Student: The target is the putative catalytic core domain-containing protein of the NTP pyrophosphohydrolase MazG, from Actinomycetes.

Target sequence: MTSDAARDLVAISAWLDAHNGTRDPEAITWARIAKVSEEHGEAVAAFIGATGQNPRKGVTHTLDDVVDELLDVAVTALGAVEHLRGNRGEALDLLAAKIARVADRTRHAPAVSPTAHPTAPTP

Starting nanobody: QVQLQESGGGLVQAGGSLRLSCAGSGRTAILRAVAWFRQAPGKEREFVSSIKWRGGSTVYRDSVKGRFTIARDNAANAVYLQMNSLKPEDTAVYYCAAAKGLFGYDYWGQGTQVTVSS

This is the structural model for those sequences.
Amino acid sequence: MTSDAARDLVAISAWLDAHNGTRDPEAITWARIAKVSEEHGEAVAAFIGATGQNPRKGVTHTLDDVVDELLDVAVTALGAVEHLRGNRGEALDLLAAKIARVADRTRHAPAVSPTAHPTAPTP
Amino acid sequence: QVQLQESGGGLVQAGGSLRLSCAGSGRTAILRAVAWFRQAPGKEREFVSSIKWRGGSTVYRDSVKGRFTIARDNAANAVYLQMNSLKPEDTAVYYCAAAKGLFGYDYWGQGTQVTVSS
Repeated sequence: MTSDAARDLVAISAWLDAHNGTRDPEAITWARIAKVSEEHGEAVAAFIGATGQNPRKGVTHTLDDVVDELLDVAVTALGAVEHLRGNRGEALDLLAAKIARVADRTRHAPAVSPTAHPTAPTP
Repeated sequence: QVQLQESGGGLVQAGGSLRLSCAGSGRTAILRAVAWFRQAPGKEREFVSSIKWRGGSTVYRDSVKGRFTIARDNAANAVYLQMNSLKPEDTAVYYCAAAKGLFGYDYWGQGTQVTVSS
């Protein structure tokens, strides 16, 4: 919402870049991208726990935990965008523009028929 | 909510060993990592070792690699720090900490004193 969030994302990404130092830039980029996958794994684990899918453990999480992990995925991904864009504070504006484009598509998409055979995958 | 309780500290001669324990209670399933930190008088708190909750991968401060081992015991709901070949510079209060979110530790124990005499 605010310039505070954009500054905080830059600070997070810059902090990570400082910890990586002068390591191989391609390796740093791979690590930043791979971290998104790791955070997604935490979200899956939280949902497994929220639905009690492990019968020995039962319900160990709440849907609020799942939301928290999904937000961690988003923070991690936006931090990687900041890294790729040179930590210039662009990630939230890029996200907002992308959300607007995706939302526009839903206003022009045909309704999904319950009996229709799925068409070819979207590009 | 998670509560952490350290135990196993004490006085030991240089070259000796100690095993610290961090017992967890409450909603420990939500954790992503447990770590040991230590703080000597007049110094900043420093990272010692960590273990990820899922997958079990471990990280060690360089000065303790090969001497300290972190391990998790799911049956006891506990994390251990086995400290071998102790040196006077290992003297500190050792803290157990747990992370549930990104880039930080959300829950902390009260600490246990380790004193290594020369």

Tutor: All structures and binding effects here are computed estimates, which experiments would have to confirm.

Student: Numbering sequentially along each chain, binder R27 in CDR1 forms a salt bridge with target D65. Would R27S make the binder better?

Tutor: Probably not; it looks far worse than the starting design, which remains our reference. The mutant has no reliable modelled placement on the target. Serine is short and uncharged, so losing the bridge is a plausible cause.

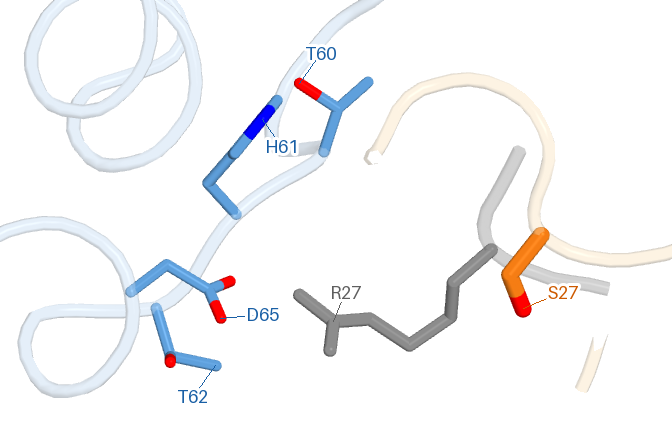
R27S near target T60, H61, T62 and D65, with the old side chain gray, the new one orange and target residues blue. These views use one predicted model apiece and draw its polar contacts as dashes; the discussion ignores those that don't recur across predictions.

Student: Binder I30 in CDR1 rests against target H61, and F103 in CDR3 against target I12, W15 and L16. How would I30V+F103Y change engagement?

Tutor: It strengthens predicted engagement, and this mutant becomes the reference. V30 only grazes target T60, H61 and D65, while Y103 keeps an aromatic ring on the same hydrophobic patch. The contacts don't explain the gain, and neither mutation can take sole credit.

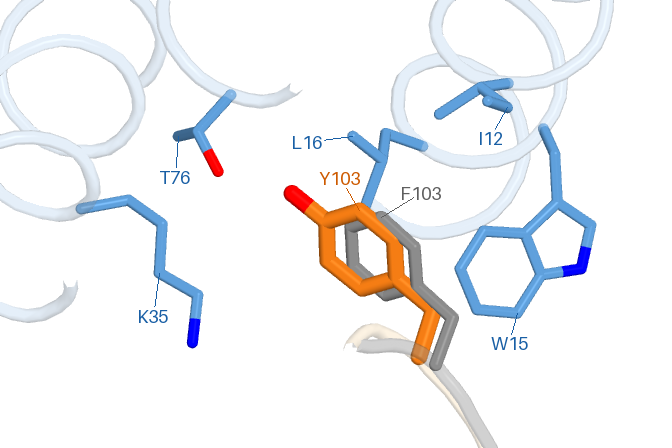
F103Y beside target I12, W15, L16, K35 and T76.

Student: Binder G101 lightly brushes target D72, and Y103 covers that patch. Would dropping G101S+Y103F from the panel mean missing a better binder?

Tutor: No, drop it; predicted binding declines sharply, with no dependable bound structure. Phenylalanine already fits in the starting design, so I suspect CDR3 needs glycine's small size or flexibility, though the pair doesn't isolate that.

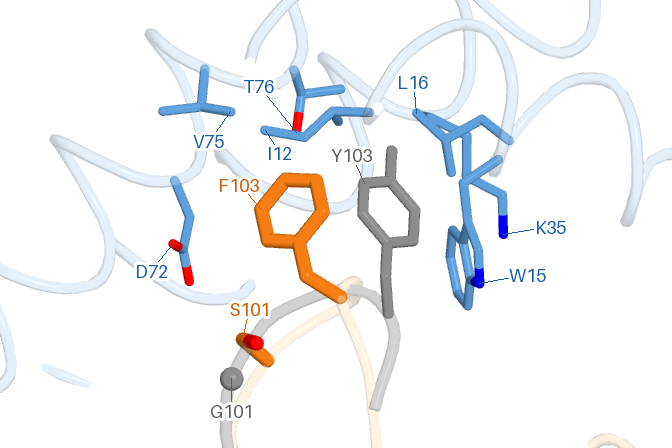
G101S+Y103F with target residues including I12, W15, L16 and D72.

Student: Binder R27 pairs with target D65, while L102 in CDR3 nestles against target E39, D72 and V75. Would R27F+L102I improve the binder?

Tutor: Probably not; it looks much worse, and its docking is uncertain. Phenylalanine cannot form the salt bridge, and isoleucine branches closer to the backbone, which may spoil the fit. Either could be responsible.

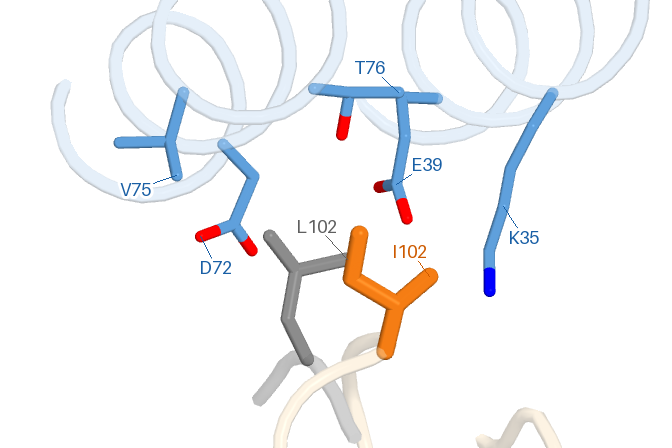
L102I among target K35, E39, D72, V75 and T76.

Student: In the binder's CDR2, R54 bridges to target E42 and leans on A45. What would R54Y do to engagement?

Tutor: It is predicted to weaken it. Y54 makes only glancing contact with target K57, although binder Y103 gains packing against target K35. Giving up a charge pair and packing on the helix probably outweighs that addition.

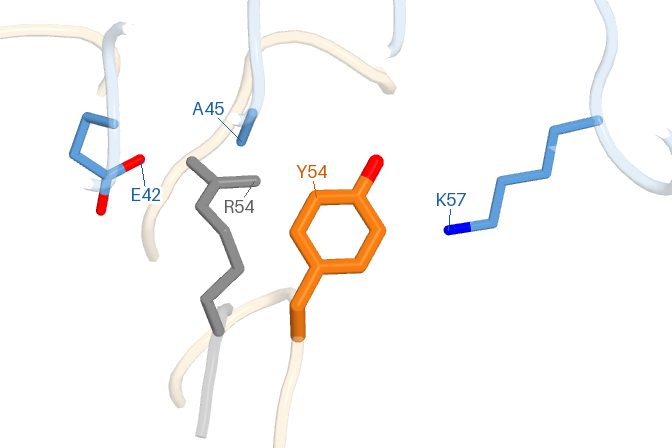
R54Y with target E42, A45 and K57.

Student: Binder R32 in CDR1 forms salt bridges with target E39, E69 and D72, and lies against E42. I'm tempted to drop R32L. Would I miss a better binder?

Tutor: No, computed binding falls steeply, and no convincing complex emerges. Leucine would put a nonpolar group among clustered carboxylates, probably leaving them without a compensating positive charge.

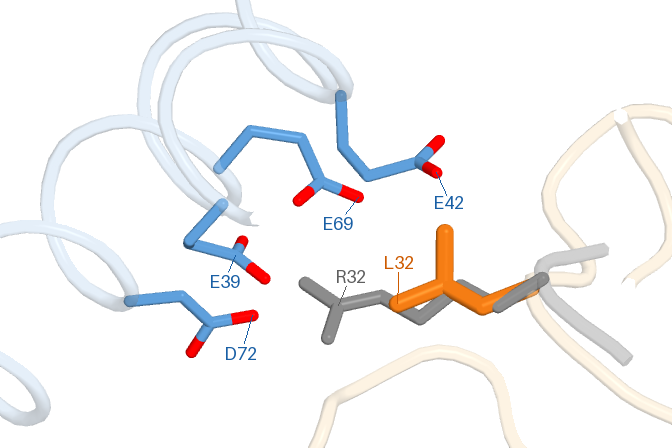
R32L with target E39, E42, E69 and D72.

Student: Back at binder R27, the partner of target D65, would R27W make the binder better?

Tutor: Probably not; it looks far worse, with no trustworthy binding arrangement. A large side chain fares badly here just as a small one does, suggesting that bulk cannot replace arginine's charge.

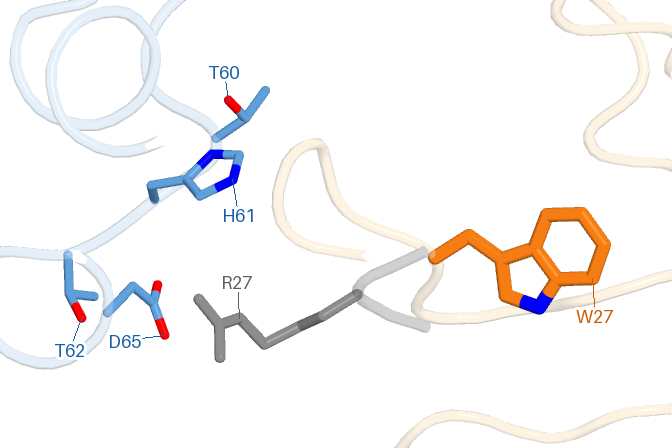
R27W laid onto the reference's pose, near target T60, H61, T62 and D65.

Student: The reference's K100, in CDR3, makes a salt bridge with target D68. How would K100F change engagement?

Tutor: It greatly weakens predicted engagement, leaving the binder's position unresolved. The likely reason is that an uncharged ring offers the aspartate nothing like lysine's ammonium group.

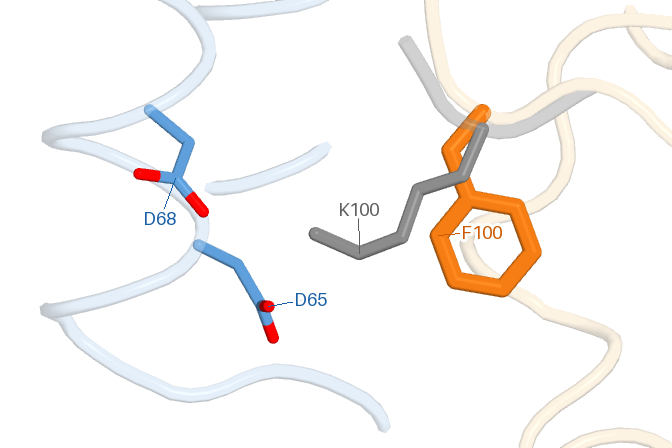
K100F laid onto the reference's pose, near target D65 and D68.

Student: Binder V30 skims target T60, H61 and D65, and K100 pairs with target D68. Would leaving out V30T+K100L cost me a better binder?

Tutor: No, binding is expected to be much poorer, and the mutant cannot be placed with confidence. Both mutants lacking K100 do badly, which points to the lost charge, but the more polar threonine may contribute.

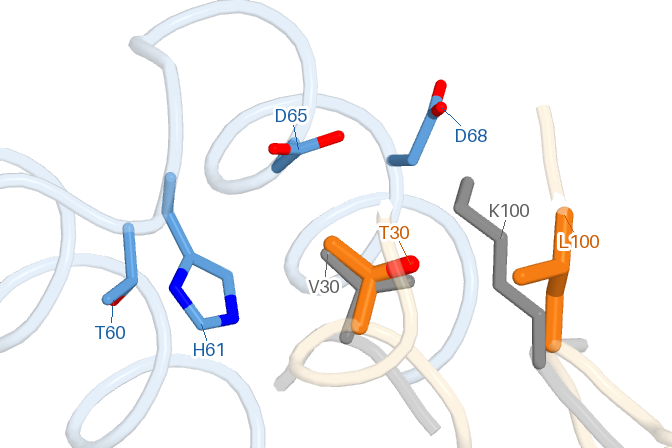
V30T+K100L with target T60, H61, D65 and D68.

Student: Would R27Q improve the binder, with glutamine replacing the arginine that bridges to target D65?

Tutor: Probably not; it looks worse, though less severely than the other replacements there. Q27 has no lasting contact with the target, but binder K100 picks up a bridge to target D65, and Y103 meets target K35. That substitute bridge may soften the loss.

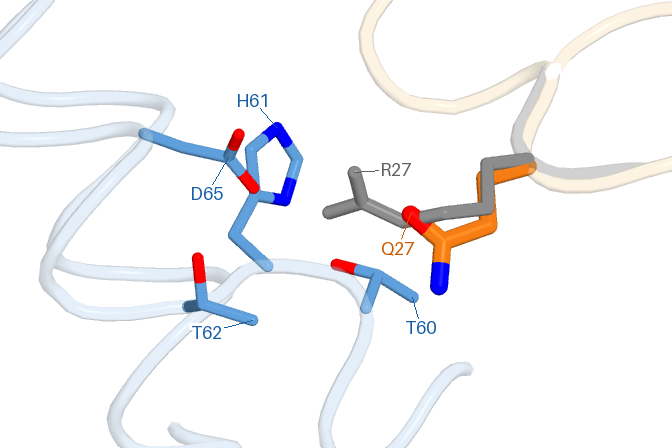
R27Q near target T60, H61, T62 and D65.

Student: Binder K52 in CDR2 pairs with target E38, and Y103 sits on target I12, W15 and L16. How would K52R+Y103F affect engagement?

Tutor: Modelled engagement weakens. F103 keeps the same partners, while R52 bridges to target E38 and E42 but comes close to the target's positive K35. Repulsion may offset the extra bridge, or the missing tyrosine hydroxyl may matter.

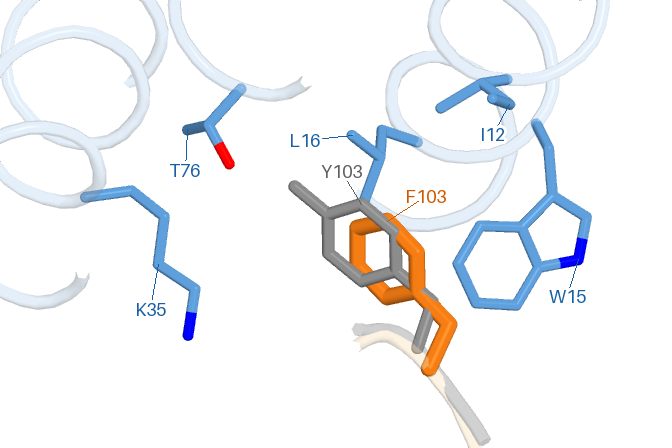
Y103F beside target I12, W15, L16, K35 and T76.

Student: R32K+Y103G changes the binder's arginine at target E39, E42, E69 and D72, and its ring on the hydrophobic patch. If I drop it, do I miss a better binder?

Tutor: No, it is predicted to bind about the same, so the reference stays. K32 keeps the salt bridges, while G103 makes no stable contact. Binder K52 now presses against target E38, near the like charge of K35, and binder A29 loses its packing with target T60. Both mutations could be harmless, or their effects could cancel.

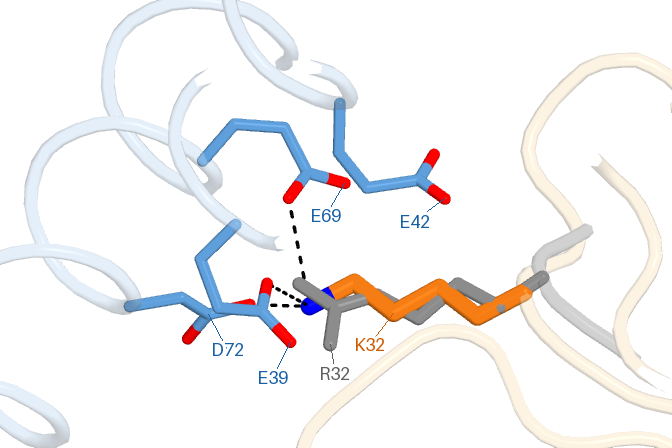
R32K with target E39, E42, E69 and D72.

Student: Binder R32 holds that acidic cluster, and R54 contacts target E42 and A45. Would R32T+R54L make the binder better?

Tutor: Probably not; it looks far worse, without a credible bound orientation. Removing two positive charges facing acidic helices is the likely cause, consistent with the losses from R32L and R54Y separately.

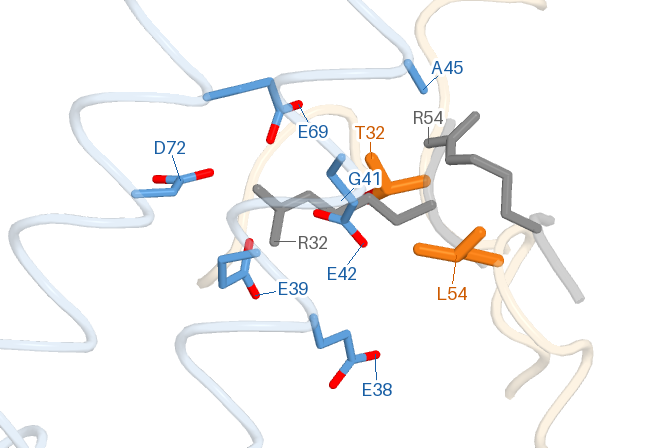
R32T+R54L with target residues including E39, E42, A45, E69 and D72.

Student: Binder A29 in CDR1 touches T60 in a target loop, and Y103 lies on target I12, W15 and L16. How would A29W+Y103N change engagement?

Tutor: Predicted engagement is far weaker, and no clear binding mode appears. Tryptophan may crowd the loop, and polar asparagine suits the hydrophobic patch poorly. Since the Y103G mutant still docks, losing the ring may not be the whole explanation.

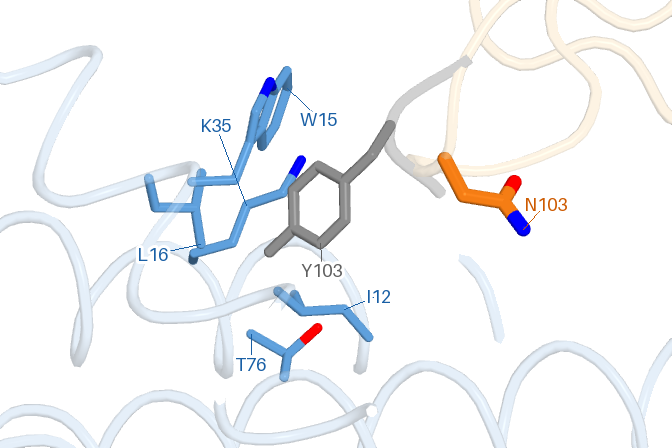
Y103N laid onto the reference's pose, beside target I12, W15, L16, K35 and T76.

Student: R32K alone replaces the binder's arginine that bridges to target E39, E69 and D72 and rests on E42. Would skipping it mean missing a better binder?

Tutor: Yes, keep it; it is predicted to bind better and becomes the reference. K32 retains all those contacts. Binder L102 gains packing with target T76, while A29 loses its packing with target T60. Lysine's smaller charged tip may fit the cluster more comfortably. This also suggests that Y103G carries a cost, masked when paired with R32K.

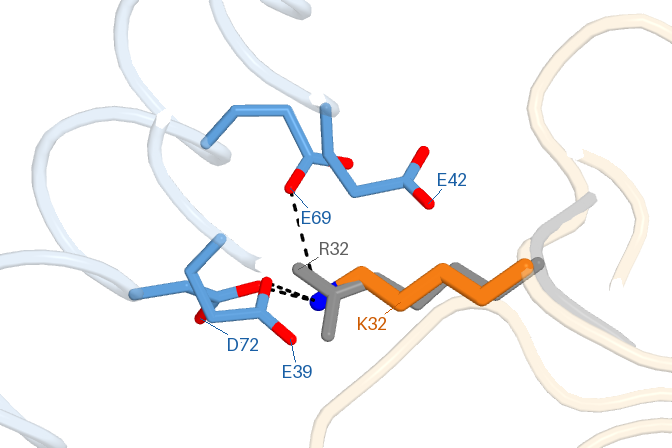
R32K among target E39, E42, E69 and D72.

Student: Which design comes out best overall?

Tutor: The one carrying I30V+R32K+F103Y. It is predicted to bind far better than the start, with moderate confidence in its modelled interface.

Final sequence: QVQLQESGGGLVQAGGSLRLSCAGSGRTAVLKAVAWFRQAPGKEREFVSSIKWRGGSTVYRDSVKGRFTIARDNAANAVYLQMNSLKPEDTAVYYCAAAKGLYGYDYWGQGTQVTVSS

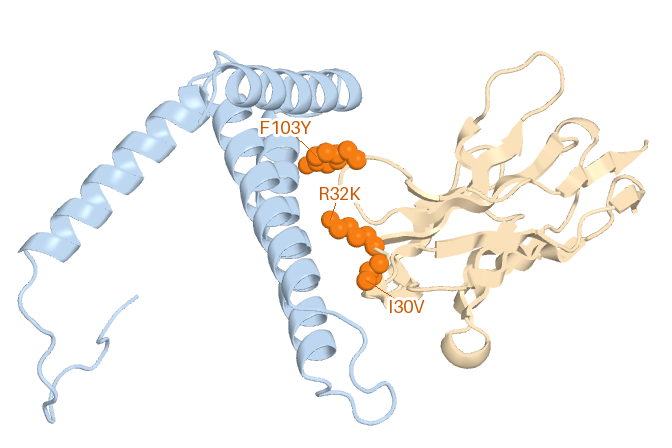
The whole final complex, with the target pale blue, the binder pale orange and the side chains from I30V+R32K+F103Y as orange spheres.

Student: So what does this target want from a binder?

Tutor: The predictions favor positive side chains facing its acidic helices: binder K32 at target E39, E69 and D72, R27 at target D65, K100 at target D68, and K52 at target E38. Shape matters too, since lysine beats arginine at binder position 32. They also favor keeping binder R54, although in the final complex it lies against target G41 and E42 without a salt bridge.

Alongside those charges, they favor nonpolar packing from CDR3, with binder L102 against target E39, D72, V75 and T76, and an aromatic ring, Y103 in the best design, on target I12, W15 and L16.

They argue against neutral replacements at binder positions 27, 32, 54 and 100. More tentatively, because the evidence comes from paired mutations, they favor leaving binder K52 and L102 alone and keeping small residues at G101 and at A29, which ends up making a backbone hydrogen bond to target H61.